# Shaping a nanobody against the toxin MqsR

The target is a bacterial MqsR family toxin from a type II toxin-antitoxin system: MEKRPPHCKLAVVKSLLAAGKVRATVSALAGGAALGFGFEEIVGVIAALAPRDFYKSMTTHADHRIWQDVYRPKTPAGDVYLKLTVIDDVLIVSFKER

The starting nanobody is: QVQLVESGGGLVQAGGSLRLSCAASGITFSINAMGWYRQAPGKERELVAGIFTSGDLTYYADSVKGRFTISRDNAKNTVYLQMNSLKPEDTAVYYCAANSRRNPDKEYWGQGTQVTVSS

This is the structural model for those sequences.
Amino acid sequence: MEKRPPHCKLAVVKSLLAAGKVRATVSALAGGAALGFGFEEIVGVIAALAPRDFYKSMTTHADHRIWQDVYRPKTPAGDVYLKLTVIDDVLIVSFKER
Amino acid sequence: QVQLVESGGGLVQAGGSLRLSCAASGITFSINAMGWYRQAPGKERELVAGIFTSGDLTYYADSVKGRFTISRDNAKNTVYLQMNSLKPEDTAVYYCAANSRRNPDKEYWGQGTQVTVSS
């Protein structure tokens, strides 16, 4: 299931990042490393997101009640496909070359 | 087919050490990173440590920094988690995980190994 507006407002995502409430999956870390980004660099990309970078929201395959927001920012390493969800914190689900 | 087999769990007293191993098979160029998650009873599964293919980059959760060390033996296609200064709060089932290059959002999981830290 997909929708156009973000499931979680970008301002809320950024406030959670500023509070240190962010974590990643092994898949997101692997994607970042392939582009030369460690965890802190991935968080920096999210901190610099603009509304124009938003692509879509989609549900997870495992639970259609869980929404994930997809962004496609330009970075120094090129165009990136970034997927995140917000639970109590920001979970970075995917981070890879677009 | 990718298979991940964990070993090295057990019962240990607080302050003690354990070394977990994750042997991977069916993996040559399809995996970019491996990591260790843990899940305590009644808690969400959390990533505690990760290591990338080159071994240059690692990740540690704040709760384990300075106590746990992840490492990789490329010749054996094995990832290790050295756990020092163990606390009762580290009691959990520990799972090895890896991502699939062909399906980057897919994570492969081992069966888990129990770590119990007594006070």

Residues are numbered sequentially along each chain, not by an antibody scheme. All structures and binding outcomes here are model predictions, and experiments might show something different.

The site centers on the target's helical V26, S27, L29, A30, A33 and F39, with strand residues R23, S94 and K96 nearby. The nanobody brings CDR1, CDR2, CDR3 and part of its framework to this surface. Each design is compared with the working design, the best so far.

## 1. What happens with F52D + R102S?

The design ranks worse. In the binder's CDR2, F52 lies against target L29, A30 and A33, while R102 in CDR3 has no lasting contact. The variant cannot be placed reliably. A charge on that nonpolar patch is the likelier cause, though the changes are not separated.

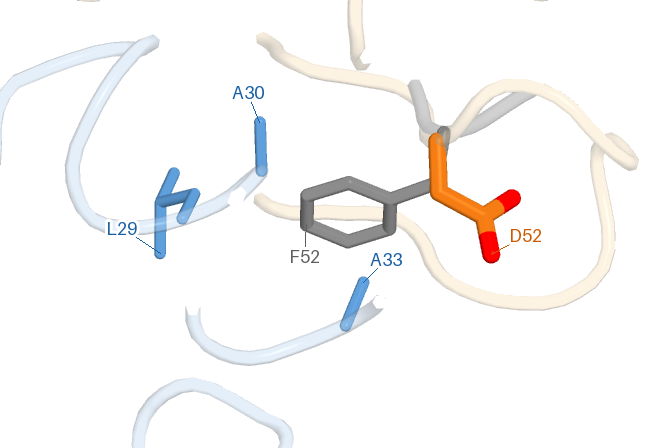
F52D is overlaid on the earlier pose near target L29, A30 and A33, with the old side chain gray, the new one orange and the target blue. Each close-up shows one of several predicted models, with close polar atoms joined by dashes; the text goes by what most predictions agree on, which may be fewer bonds.

## 2. How does N32I + F52L + E107R fare?

It is a poorer predicted binder, and its pose is uncertain. Binder N32 only grazes target A30, and leucine keeps position 52 nonpolar. E107 in CDR3, however, hydrogen-bonds to target S27 and the backbone of V26 and S27. Arginine probably cannot take over that job, although any of these changes could contribute.

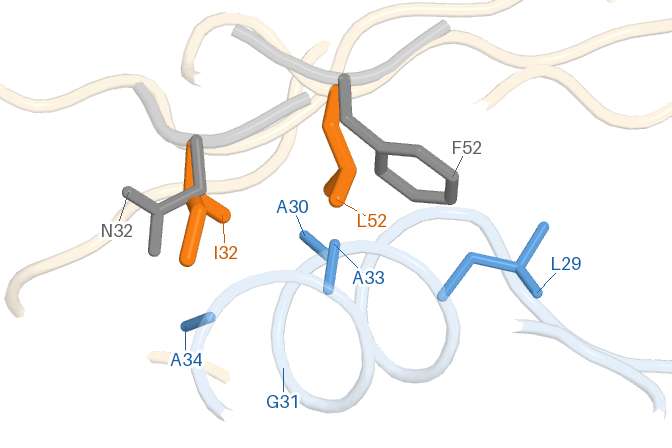
F52L and N32I are overlaid on the earlier pose near target L29, A30 and A33.

## 3. What does M34T + F52M do?

The pair ranks better and is carried forward. Binder position 34 in CDR1 only brushes target V26, before and after. M52 keeps phenylalanine's packing on target L29 and A33, but not on A30. Flexible methionine may suit the helix surface, yet the contacts show no clear gain.

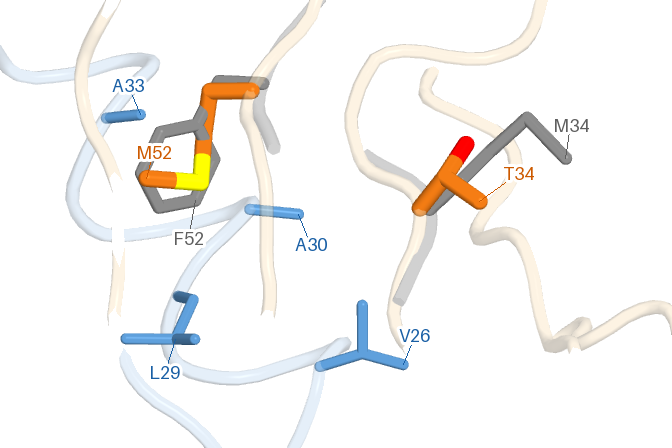
F52M and M34T are shown with target V26, L29, A30 and A33.

## 4. And P104I alone?

It is predicted to boost binding and joins the working design. This CDR3 proline scarcely reaches target S27. Isoleucine makes a backbone hydrogen bond to S27 and rests against target A30, G31 and K96, and this fuller contact plausibly explains the gain.

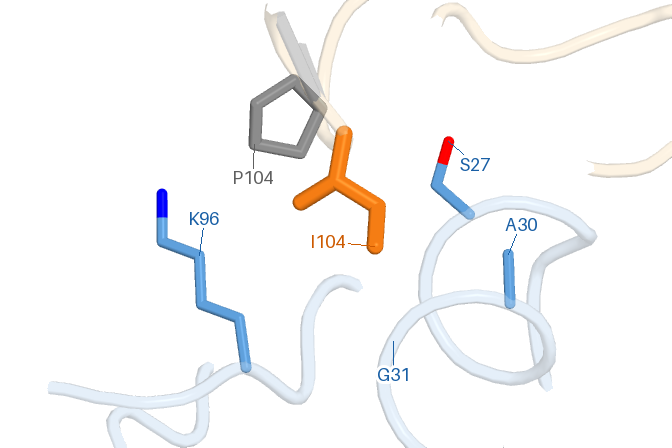
P104I is shown with target S27, A30, G31 and K96.

## 5. Where does G35A + D105F lead?

It ranks far worse, with no dependable pose. Binder G35 only skims target V26, but D105 in CDR3 hydrogen-bonds to target S94 and forms a salt bridge with K96. Phenylalanine can do neither. The added methyl at 35 might also crowd the binder.

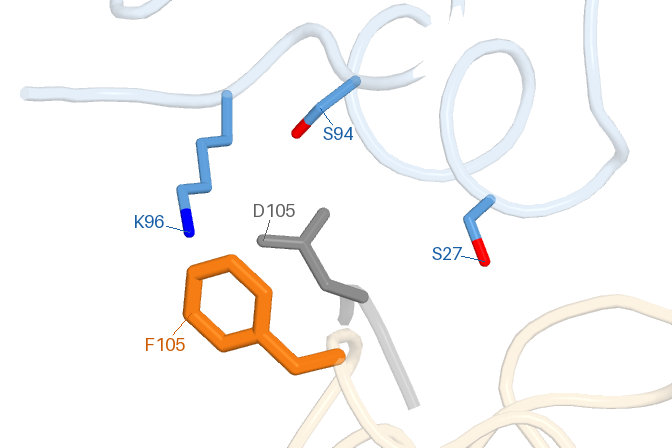
D105F is overlaid on the earlier pose near target S27, S94 and K96.

## 6. What comes of Y59H + I104N?

This is a better predicted binder and becomes the working design. In CDR2, H59 lies on target L29 and F39 as tyrosine did. N104 gives up isoleucine's hydrogen bond and packing, only grazing target S27 and K96. The contacts do not explain the improvement, but they suggest that those made by I104 are dispensable.

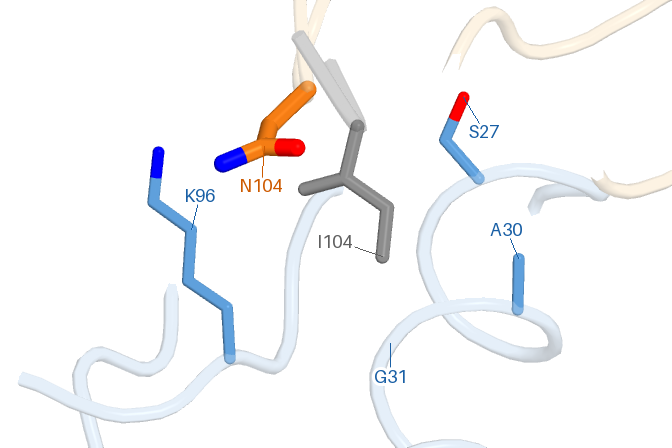
I104N is shown with target S27, A30, G31 and K96.

## 7. How about A33T + H59V + D105E?

The combination is computed to be strongly unfavorable, leaving the pose unresolved. Threonine enlarges binder A33, which sits on target A30, and valine removes the ring lying on target L29 and F39. Glutamate keeps the charge at 105 but may be too long for target S94 and K96. No single culprit emerges.

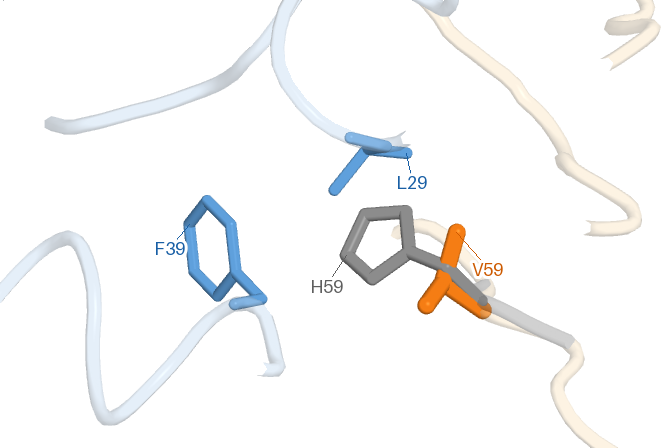
H59V is overlaid on the earlier pose near target L29 and F39.

## 8. What follows from L57Y + N104I?

The design ranks far worse and has no trustworthy placement. Binder L57 in CDR2 contacts target A33, while N104 is marginal to the interface. Isoleucine at 104 helped earlier, so tyrosine or the new context, which includes H59, may be responsible.

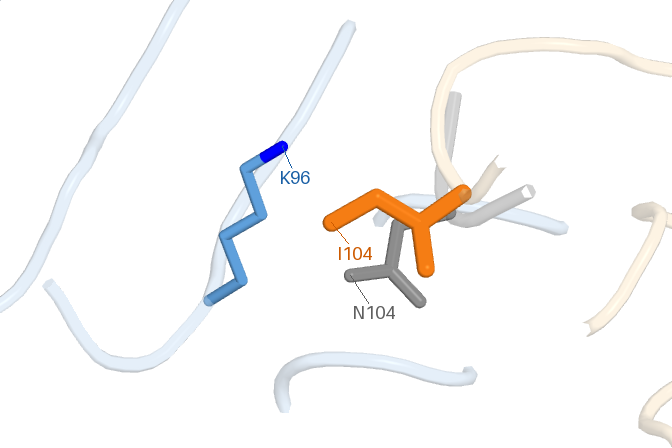
N104I is overlaid on the earlier pose near target K96.

## 9. What is the effect of K106Q + E107Y?

It is predicted to diminish binding sharply, and no clear pose emerges. Binder K106 in CDR3 hardly meets target S27, whereas E107 packs on target V26 and S27 and hydrogen-bonds to the serine's side chain and backbone. A bulky ring probably cannot reproduce that arrangement.

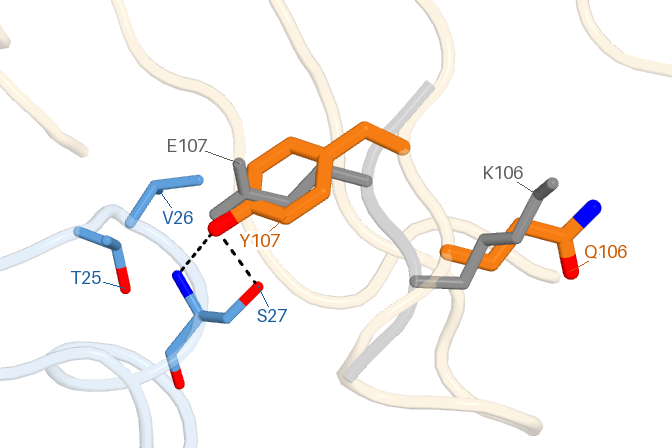
E107Y and K106Q are shown with target T25, V26 and S27.

## 10. How does T34N + E107H compare?

It is a much poorer predicted binder. N34 brushes target V26 as threonine did. H107 still packs on V26 and hydrogen-bonds to target S27, but loses the bond to that serine's backbone and the packing against it. This suggests that a partial imitation of glutamate is not enough, though N34 may share the blame.

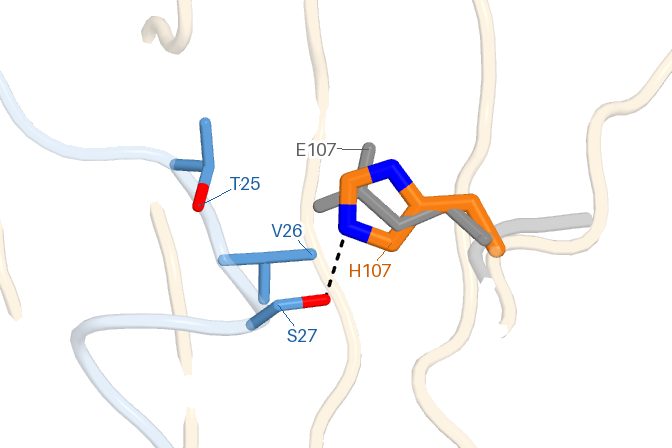
E107H is shown with target T25, V26 and S27.

## 11. What about T34E + E107Q?

This ranks far worse, with the binder's position in doubt. Glutamine has glutamate's shape without its charge, so it may hold target S27 less well. But binder 34 also gains a charge at a position that usually faces a nanobody's core, which clouds the comparison.

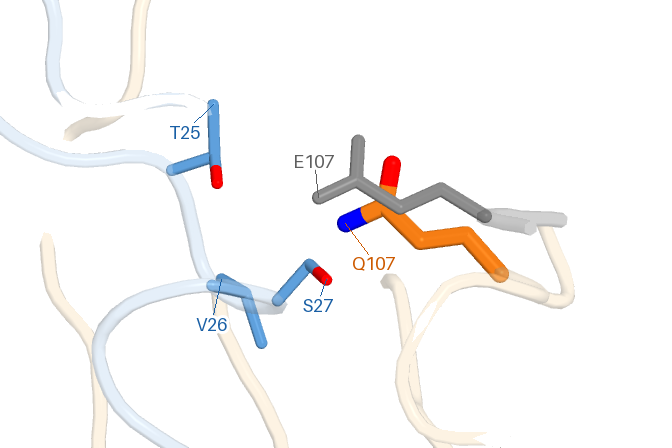
E107Q is shown with target T25, V26 and S27.

## 12. What does D105Y do by itself?

It is computed to be very unfavorable and yields no reliable pose. Aspartate links the binder to target S94 and K96. Tyrosine can hydrogen-bond, but it is large and neutral. With no other change to blame, this points to a need for a compact acid.

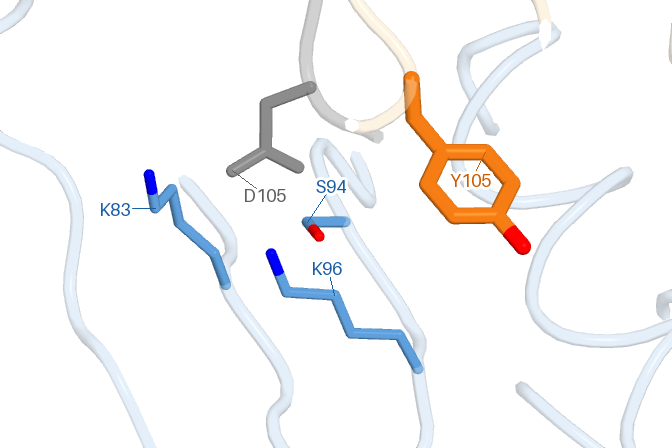
D105Y is overlaid on the earlier pose near target K83, S94 and K96.

## 13. And T34Y + D105L?

The pair ranks far worse, and the complex is uncertain. Leucine is near aspartate's size but cannot bond to target S94 or pair with K96. Tyrosine also adds bulk at binder 34, where threonine only grazes target V26.

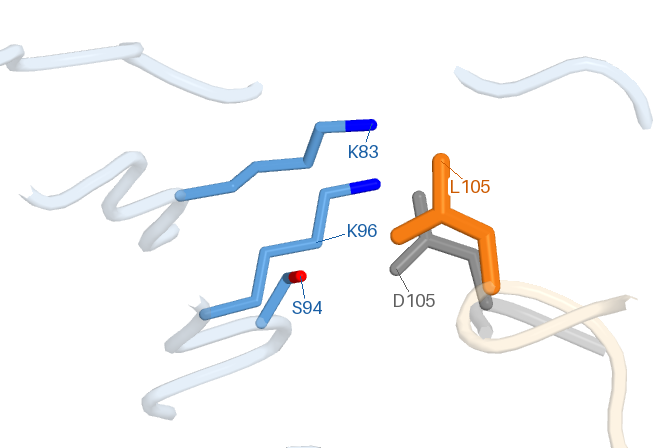
D105L is shown with target K83, S94 and K96.

## 14. How does A33S + K106I turn out?

Predicted binding diminishes greatly, with no settled pose. Serine puts a hydroxyl where binder A33 meets the methyl of target A30. Isoleucine replaces a lysine that makes little contact with target S27 but may help shape CDR3. Either could matter.

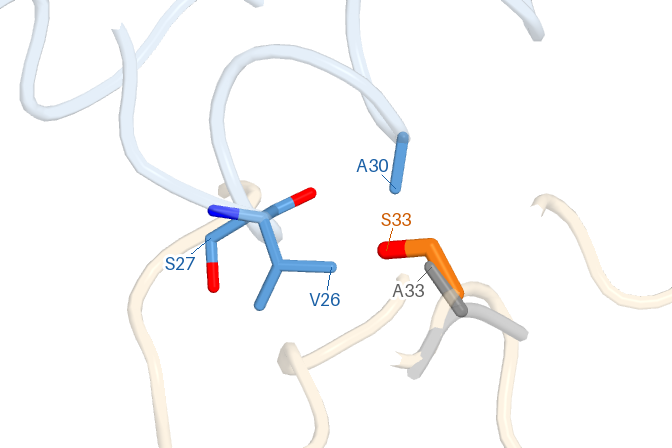
Binder A33S is overlaid on the earlier pose near target V26, S27 and A30.

## 15. What results from A33F + T34D?

The result is a far poorer predicted binder that cannot be placed with confidence. A ring at binder 33 may crowd target A30, while aspartate at 34, so lightly in touch with target V26, may unsettle CDR1 from within.

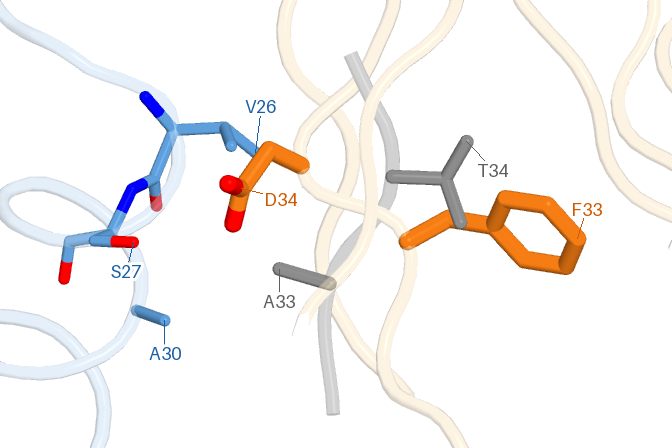
Binder T34D and A33F are overlaid on the earlier pose near target V26, S27 and A30.

## 16. Where does N99G + N104Q + D105L land?

It ranks far worse, and its pose is doubtful. In CDR3, N99 hydrogen-bonds to target S27 and packs on S27 and A30, and glycine removes that side chain. Leucine forfeits the bonds to target S94 and K96. These losses probably outweigh the change at peripheral 104.

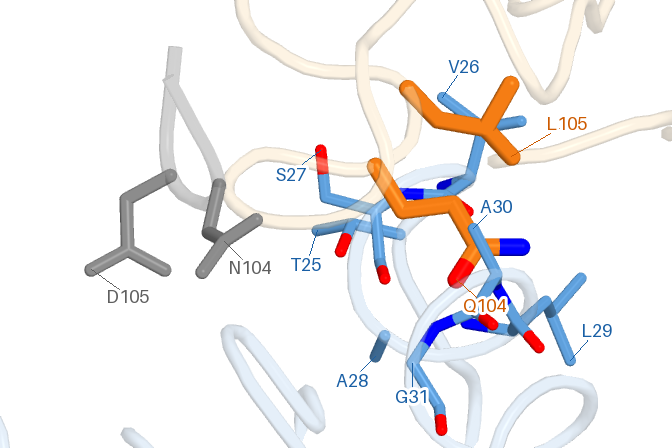
N104Q and D105L are overlaid on the earlier pose near target T25 through G31.

## 17. What does D56S + L57Y + K106R bring?

The set is computed to be favorable and becomes the working design. Binder S56 lightly meets target A33, where aspartate had no stable contact, and R106 grazes target S27 as lysine did. Y57 trades leucine's contact with target A33 for packing on G38 and a hydrogen bond to the backbone of F39.

That bond is an attractive explanation, but L57Y also appeared in design 8, which ranked far worse. Its value may depend on the accompanying changes.

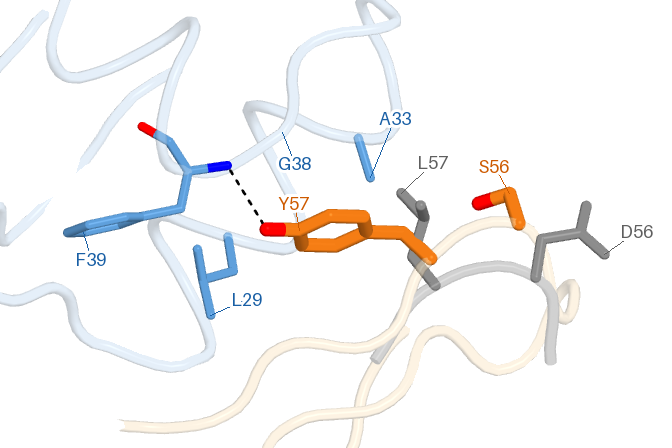
L57Y and D56S are shown with target L29, A33, G38 and F39.

## 18. What happens with E107K alone?

It is predicted to diminish binding severely, and no convincing pose remains. Glutamate accepts hydrogen bonds around target S27, near the start of a helix, where a negative charge is often welcome. Lysine is positive and its side chain only donates, a likely mismatch.

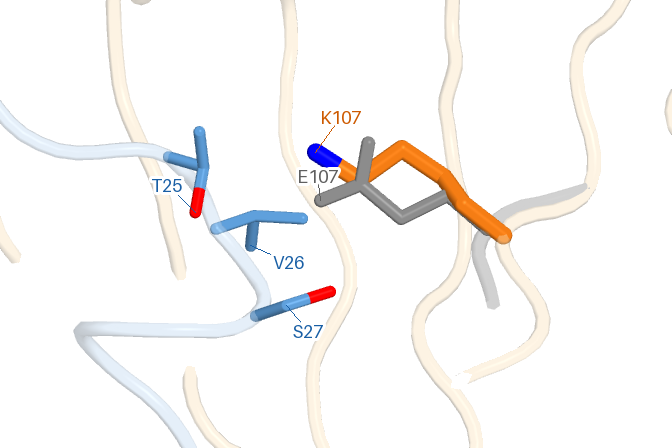
E107K is overlaid on the earlier pose near target T25, V26 and S27.

## 19. How does A33Y + Y57G fare?

It ranks far worse. Binder A33 only skims target V26 and A30 in the working design, whereas Y33 packs on target V26, L29, A30 and A33. G57 loses the contacts with target G38 and F39.

The pose also shifts. Framework Y37 loses its hydrogen bond to the backbone of target V26. Binder L47 moves from target V26 to L29, M52 leaves L29 and gains target A34, and H59 gains target G38. The new packing apparently cannot make up for the lost bonds.

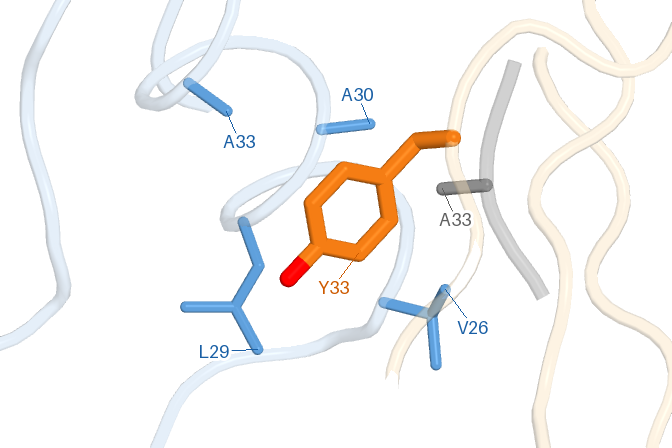
Binder A33Y is shown with target V26, L29, A30 and A33.

## What does this target want from a binder?

Design 17 is the best overall and ranks far better than the start, with a confidently predicted interface. It carries M34T + F52M + D56S + L57Y + Y59H + P104N + K106R.

Its sequence is: QVQLVESGGGLVQAGGSLRLSCAASGITFSINATGWYRQAPGKERELVAGIMTSGSYTHYADSVKGRFTISRDNAKNTVYLQMNSLKPEDTAVYYCAANSRRNNDREYWGQGTQVTVSS

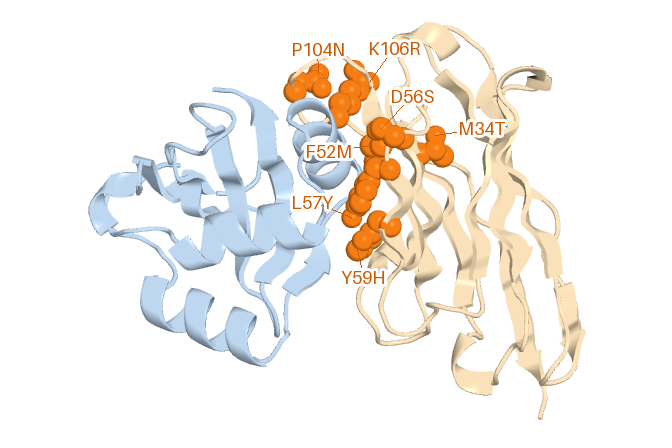
The final complex shows the target in pale blue, the binder in pale orange and the side chains that differ from the start as orange spheres.

The predictions favor keeping both CDR3 acids: D105 for target S94 and K96, and E107 for target V26 and S27. Every design replacing either ranks worse, although only D105Y and E107K are tested alone. Binder N99 adds a polar contact with S27.

Along the target's L29, A30, A33 and F39, they favor uncharged packing, with methionine at binder 52 and a ring such as histidine at 59. Tyrosine at 57 reaches target G38 and the F39 backbone, in a design that also has S56, N104 and R106. In the framework, Y37 and L47 hold target V26, and E44 rests on target I87 in place of its starting salt bridge with R23.

The predictions argue against reversing or removing the acidic charges and, less firmly, against putting a charge at binder 52, enlarging binder A33 or replacing T34. They also show that more contact does not reliably make a better predicted binder.